# Designing a minibinder against adenylate kinase

The target was a bacterial adenylate kinase.

Target sequence: MRIVLLGPPGAGKGTQAQILSKDLNTPHISTGDMLREALKAATPLGLKAKKYMEKGALVPDKVVIALVSERLSKPDAMKGFILDGFPRTPEQAASLDQSLEKLCMPLDLVLYLKASLEVVIRRLSGRRVCSQCGKNYHLTNFKPTVDGICDNCGGKLFQRPDDKEETIENRLKVYERQTAPLIEYYKNKKSLYEVSGDKEAKLLNLDLMDLFKKKGLLSLRYERN

Starting binder: QATPEEARLARRARARWRRFSELFRQYMAKPGQEGGEDLFEQLEKALQAMEDFEDDTGFFLPQ

Folding the sequences together gives this model.
């Protein structure tokens, strides 16, 4: 099954990407993972991307699409994938669709995880992050054993400036404005499915698995032996 | 045009991209001998910081 994940911060996108990657036995592929692979690769495409990065320039869409296509052609992604952080614009989405059609790997659906303002404020304002390893905690839902100290590495926990309640609403407005054209693109393609991210992660995952079952996306790939 | 919040997010995103790009240039200038492991670790942390910023804010630099 081939999925693009969309959603604002605090909608549960990262948690669902991890759960779905395990449930579907498919790789979770982020733009960061593609950049890490380009750093290791000596391919002509990897070298082209390195030239832009070396100059401090953003990698052009044409090169990003080629990197995505190269990554999705690897054996671990042949049966499906969960793509996260790309595409970000309608132009990128159209180019991705063209490349996936050439590879005979069309998207099955685009999931848009939405959460109410109240839920996003609660999830982000209580979040704490380890300064050393980046492990996430929550003041009420997932506390460290010792206040302010990471259980994984002993680093200090901090609240990001953007997780303060007074900034969260404005960031959501920015996200929605930036993402609206992309959402419209996928709605017009009839591949977009909006789901509420307000539910607990396990309940949301059950809803997603029910959606996949109703769309006939699980029976052939999941039950194959 | 960009709102004040969008402009602030863009400046913060560009700063992270510049930090990554500077470390990347330094890494490519050293052919992977002594000091290369420490510089690669800094490069990975800078990449992680860009991902964390995008995840935390939902903001992506315009192309």
């Amino acid at each position: 099954m081939r999925i693009v994940l969309l959603g604002p911060p605090g909608a549960g996108k990262g948690t669902q990407a991890q759960i779905l990657s395990k449930d579907l036995n498919t790789p979770h592929i982020s733009t960061g993972d593609m950049l890490r692979e380009a750093l290791k690769a000596a391919t002509p495409l990897g070298l082209k991307a390195k030239k832009y990065m070396e100059k401090g320039a953003l990698v052009p869409d044409k090169v990003v699409i080629a990197l995505v296509s190269e990554r999705l052609s690897k054996p671990d992604a042949m049966k499906g994938f969960i793509l996260d952080g790309f595409p970000r614009t309608p132009e990128q989405a159209a180019s991705l669709d063209q490349s996936l059609e050439k590879l005979c790997m069309p998207l099955d659906l685009v999931l848009y995880l939405k959460a109410s303002l109240e839920v996003v404020i609660r999830r982000l304002s209580g979040r704490r992050v380890c300064s050393q390893c980046g492990k996430n905690y929550h003041l009420t839902n997932f506390k460290p054993t010792v206040d302010g100290i990471c259980d994984n590495c002993g680093g200090k926990l901090f609240q990001r400036p953007d997780d303060k309640e007074e900034t969260i609403e404005n960031r959501l407005k920015v996200y929605e404005r930036q993402t609206a054209p992309l959402i419209e693109y996928y709605k017009n393609k009839k591949s977009l499915y909006e789901v509420s991210g307000d539910k607990e992660a396990k309940l949301l995952n059950l809803d997603l698995m029910d959606l996949f079952k109703k769309k006939g996306l699980l029976s052939l790939r999941y039950e194959r032996n | 045009q960009a709102t004040p919040e969008e402009a602030r997010l863009a400046r913060r995103a560009r700063a992270r991209w510049r930090r990554f790009s500077e470390l990347f240039r330094q890494y490519m200038a050293k052919p992977g001998q002594e000091g290369g492991e420490d510089l690669f670790e800094q490069l990975e942390k800078a990449l992680q910081a860009m991902e964390d910023f995008e995840d935390d804010t939902g903001f992506f630099l315009p192309q």

All structures and binding changes described here were predicted by computation, not observed.

The 63-residue binder began as two helices and a tail. In its first helix, Trp17, Phe20 and Phe24 gathered around target Met53, while Glu6 and Leu9 touched target Val174. In its second, Leu47 lay against target Leu35, and acidic side chains paired with target Arg36, Arg88, Arg127 and Arg160. Each trial mutated the best design so far, called the incumbent.

1. The R8L, Q48K variant showed essentially unchanged predicted binding. Binder position 8 had no steady contact either way, and Lys48 gave up glutamine's hydrogen bond to target Arg36, suggesting that bond was dispensable. The starting design remained the incumbent.

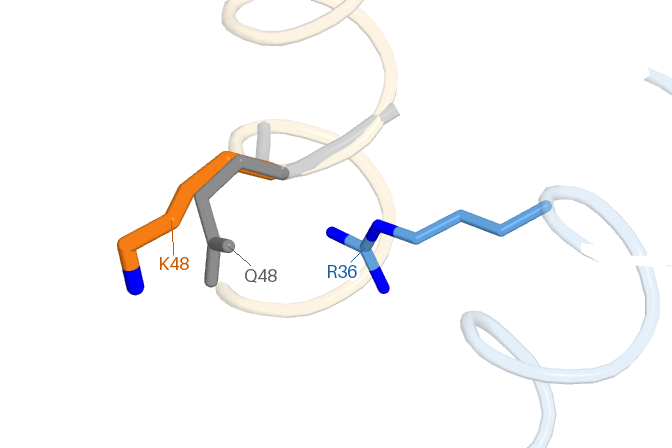
Q48K beside target Arg36, with the old side chain gray, the new one orange and target residues blue. Each close-up shows one of several predicted models, with close polar atoms joined by dashes; a bond that most other predictions lack is treated as absent in the text.

2. With E6M, F20Q, L47Q and E51K, the binder was predicted to bind less strongly than the incumbent. It could not be placed reliably and was dropped. The mutations removed salt-bridge partners for target Arg177 and Arg36 and put polar groups where Phe20 and Leu47 had covered target Met53 and Leu35; any might have hurt.

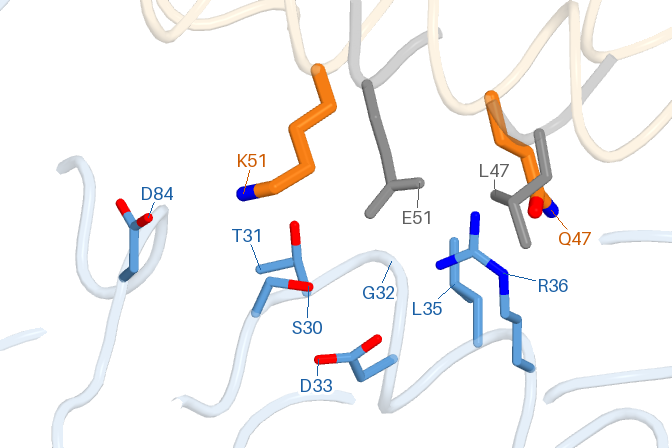
E51K and L47Q, laid onto the earlier pose, near target Gly32, Asp33, Leu35 and Arg36.

3. Next came L47D with F59H, which lowered predicted affinity and was discarded. Binder Leu47 had rested on target Leu35 and Arg36, and Phe59 on target Val174 and Gln178. The new pose was uncertain, but polar replacements plausibly suited those partly hydrophobic surfaces poorly.

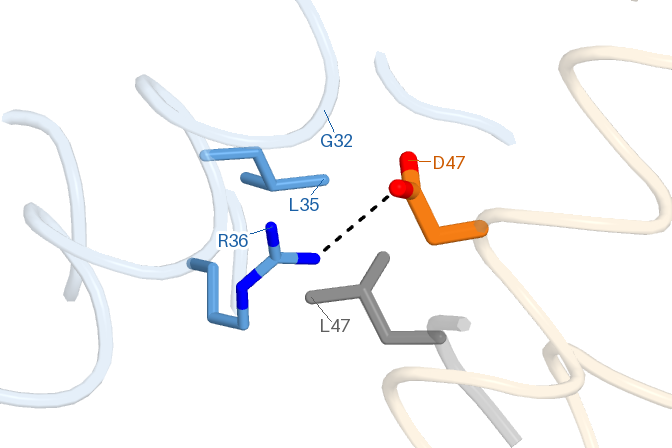
L47D beside target Gly32, Leu35 and Arg36.

4. The T3E, E5N, E6L, W17D variant showed reduced predicted binding. No dependable pose emerged, and the incumbent stayed. Binder Trp17 had covered target Met53, Ala57 and Leu58, which a small, charged aspartate could hardly do. The other mutations altered the end facing target Asn170, Val174 and Arg177, so the cause was unresolved.

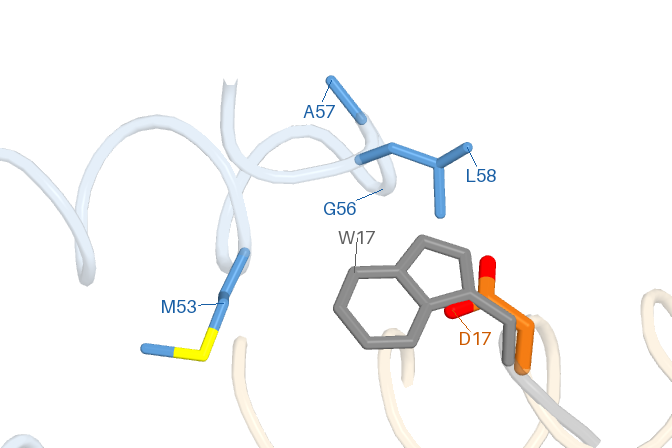
W17D, laid onto the earlier pose, near target Met53, Gly56, Ala57 and Leu58.

5. Carrying E6W, W17V, D56S and G58L, the binder bound less strongly in the model. Its placement was doubtful, and it was set aside. Possible costs included shrinking Trp17, crowding the Gly58 position and removing the charges with which Glu6 met target Arg177 and Asp56 met target Arg127 and Arg160.

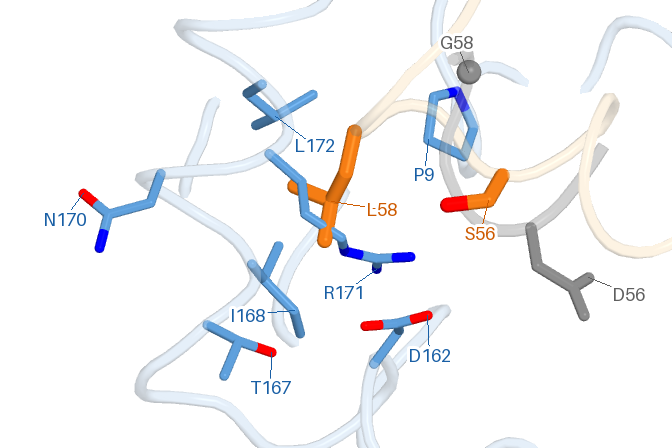
D56S and G58L, laid onto the earlier pose, near target Pro9, Asp162 and Arg171.

6. P31K together with Q48K raised predicted affinity, giving a new incumbent. The contacts explained little: loop residue Lys31, replacing a proline without steady contacts, approached the like-charged target Lys50, and Lys48 only grazed target Arg36. Binder Trp17 did gain a hydrogen bond to the backbone of target Ala57. Trial 1 hinted that P31K mattered more, but it was never tested alone.

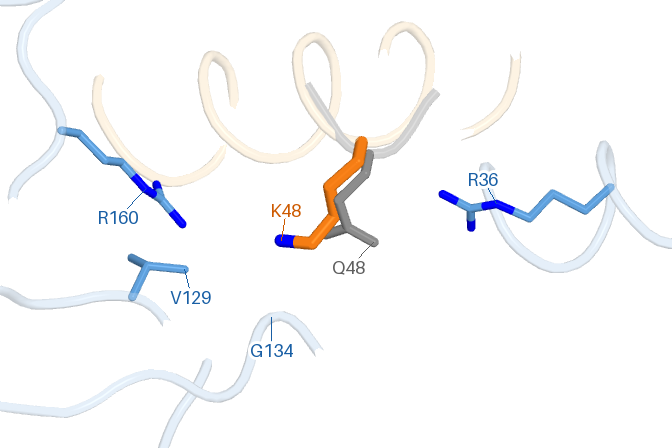
Q48K with target Arg36, Val129, Gly134 and Arg160.

7. The L9R, L61W variant showed greatly reduced predicted binding. It lacked a trustworthy pose and was rejected. Binder Leu9 had touched target Val174, and Leu61 target Leu58. A positive charge near target Arg171, or excess bulk in the tail, may have spoiled these hydrophobic pairings.

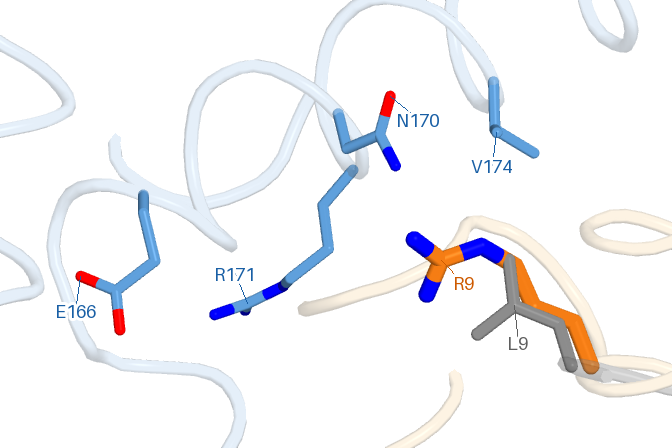
L9R near target Glu166, Asn170, Arg171 and Val174.

8. With E54L and F60E, the binder was expected to bind less strongly, so the incumbent stood. Both positions had faced target Arg88, binder Glu54 through a salt bridge and Phe60 through packing. Moving the acid along the chain apparently did not replace that arrangement, although the resulting geometry was unclear.

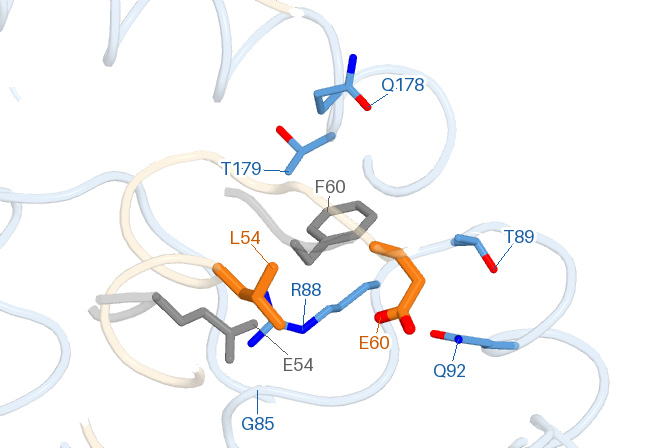
F60E and E54L near target Arg88, Thr89 and Gln178.

9. Combining R25Y, E51D, E54R and D56R lowered predicted affinity sharply. No credible pose remained, and nothing was kept. Arginines replaced binder acids that had paired with target Arg88, Arg127 and Arg160, making repulsion a likely contributor.

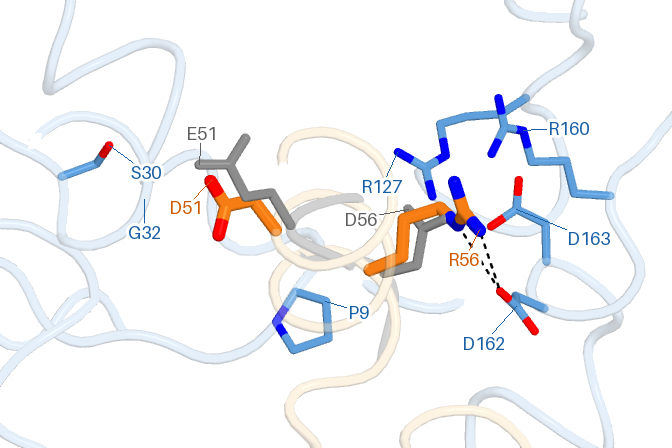
D56R and E51D near target Gly32, Arg127, Arg160 and Asp162.

10. The R25I, E51D variant showed reduced predicted binding and was dropped. Isoleucine could not reproduce binder Arg25's side-chain hydrogen bond to the backbone of target Glu54, and the shorter Asp51 may have struggled to reach target Arg36. Without a reliable pose, both explanations were tentative.

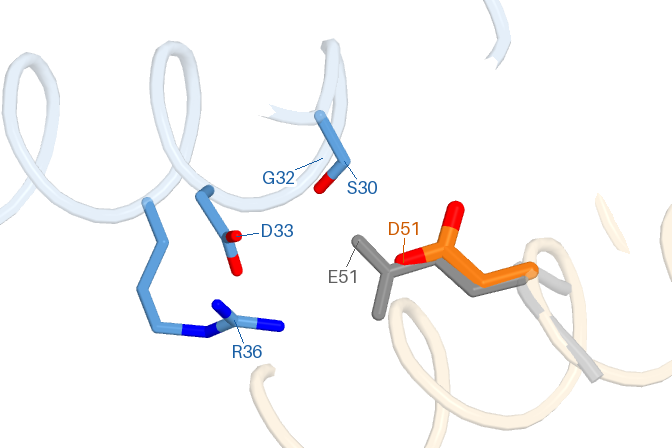
E51D near target Ser30, Gly32, Asp33 and Arg36.

11. With F24A, M28R, L47Y and F60H, the binder was predicted to bind far more strongly and became the incumbent. The pose shifted. Where binder Leu47 had touched target Gly32 and Arg36, Tyr47 lay against target Leu35, Met53, Leu58 and Val59, hydrogen-bonding to Val59's backbone. Tyrosine suited that site, offering a hydrophobic ring with a polar tip.

Binder Arg28 bonded to the backbone of target Glu54 and Lys55, whereas methionine had scarcely reached the surface. Binder His60 left phenylalanine's contacts with target Arg88 and Gln178 for target Thr89. Ala24 surrendered Phe24's packing around target Met53, perhaps making room for the shift, while Trp17 lost its hydrogen bonds. No mutation could be credited alone.

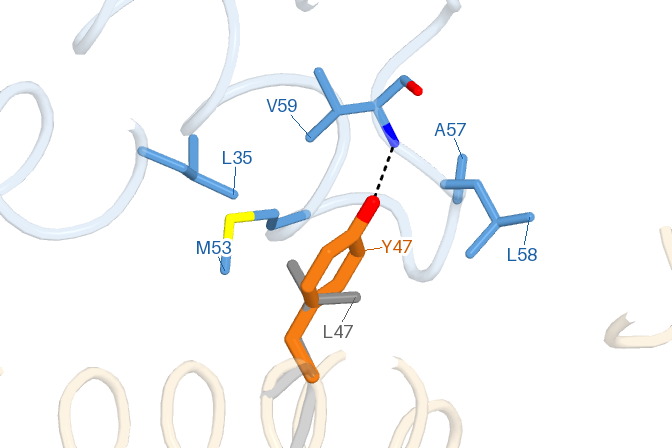
L47Y, with the old binder laid onto the new pose, among target Leu35, Met53, Leu58 and Val59.

12. E44K paired with D56K lowered predicted affinity greatly and was rejected. Binder Lys44 still touched target Leu39 but no longer Arg36. Lys56 traded aspartate's salt bridge to target Arg160 for one to Asp162, while sitting near target Arg160 and Arg171. Binder Asp55 also lost its bridge to target Arg88. Repulsion probably outweighed the new pairing.

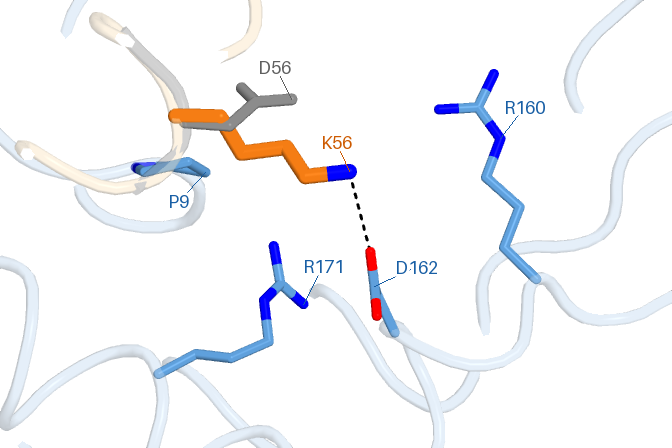
D56K among target Pro9, Arg160, Asp162 and Arg171.

13. The E54Q, F59L variant showed improved predicted binding and took over as incumbent. Binder Gln54 lost glutamate's salt bridge but still lay against target Arg88, which binder Asp55 also engaged. Leu59 settled on target Val174 and Gln178, where Phe59 had been only brushing Gln178, and binder Glu6 gained a hydrogen bond to Gln178. Better packing may have explained the gain.

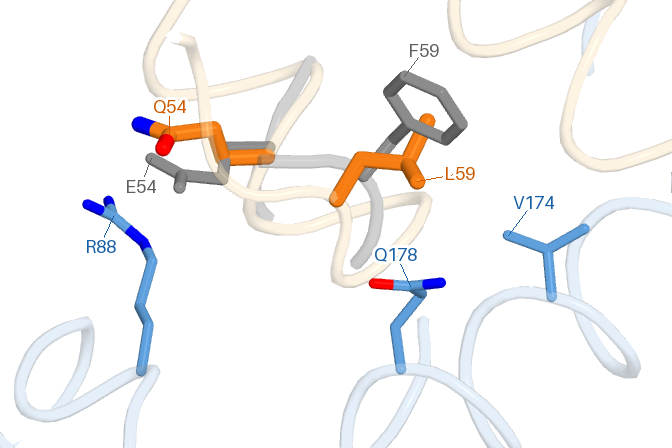
F59L and E54Q with target Arg88, Val174 and Gln178.

14. Given F20M, R28W, F40I and H60N, the binder bound far less strongly in the model, and the incumbent stayed. Met20, Ile40 and Asn60 largely lost their predecessors' packing on target Met53, Lys50 and Thr89, respectively. Trp28 touched target Lys50 but abandoned arginine's hydrogen bonds to the target backbone. The damage may have been cumulative.

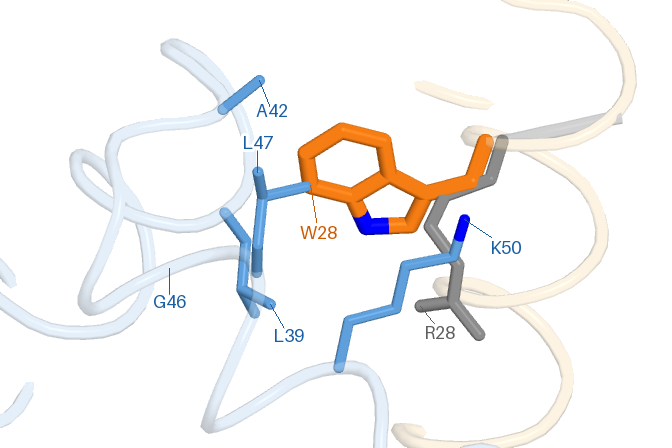
R28W, with the old binder laid onto the new pose, near target Leu39, Ala42 and Lys50.

15. A24F with H60F lowered predicted affinity steeply and was discarded. Restoring both original phenylalanines left no convincing pose, suggesting that at least one earlier replacement now mattered. Phe24 may have crowded the target stretch from Met53 to Gly56, or Phe60 may have fitted poorly by target Thr89.

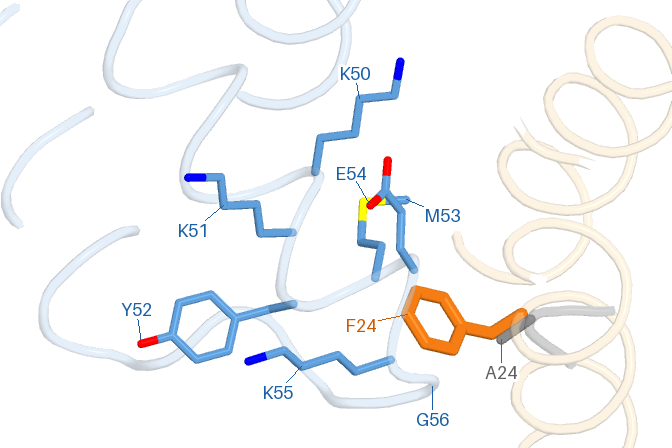
A24F, laid onto the earlier pose, beside target residues Lys50 through Gly56.

16. The K48R, L61Q variant showed about the same predicted binding, leaving the incumbent in place. Binder Arg48, like lysine, lay against the like-charged target Arg36, and Gln61, like leucine, touched target Leu58. The preserved contacts were consistent with that tolerance.

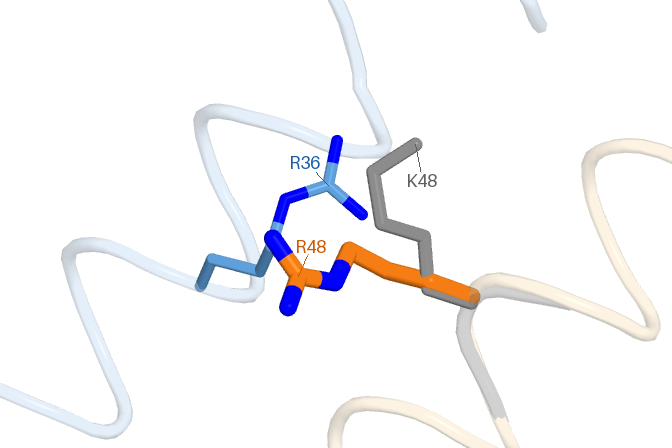
K48R beside target Arg36.

The best design came from trial 13 and carried F24A, M28R, P31K, L47Y, Q48K, E54Q, F59L and F60H. Its interface was confidently modelled, and its predicted binding far exceeded that of the start.

Final binder: QATPEEARLARRARARWRRFSELARQYRAKKGQEGGEDLFEQLEKAYKAMEDFQDDTGLHLPQ

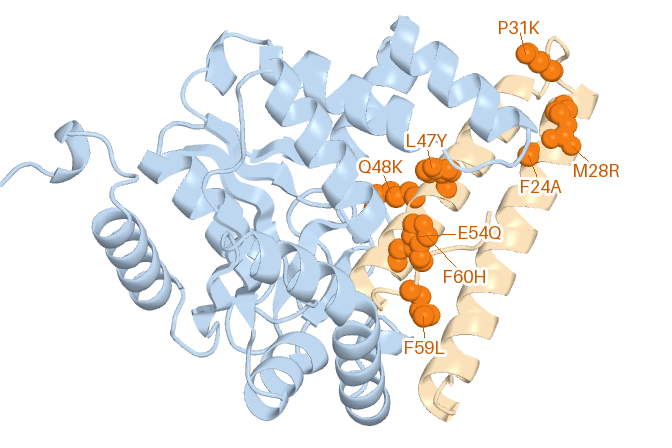
The final complex, with the target pale blue, the binder pale orange and side chains that differ from the start as orange spheres.

Because mutations always came in groups, individual preferences remained inferences. The predictions favored covering the hydrophobic patch around target Met53 and Leu58 with aromatics at binder positions 17, 20 and 47, the last a tyrosine able to bond to the target backbone. They favored a small residue at binder position 24, arginine at 28, histidine at 60, and leucines at 9 and 59 against target Val174. Acids at binder positions 6, 51, 55 and 56 complemented target Arg177, Arg36, Arg88 and Arg160, respectively, while binder positions 48, 54 and 61 tolerated glutamine in some designs. The predictions argued against reversing the acidic face's charge, especially at binder position 56, replacing the central aromatics with small or polar residues, and restoring phenylalanine at both 24 and 60.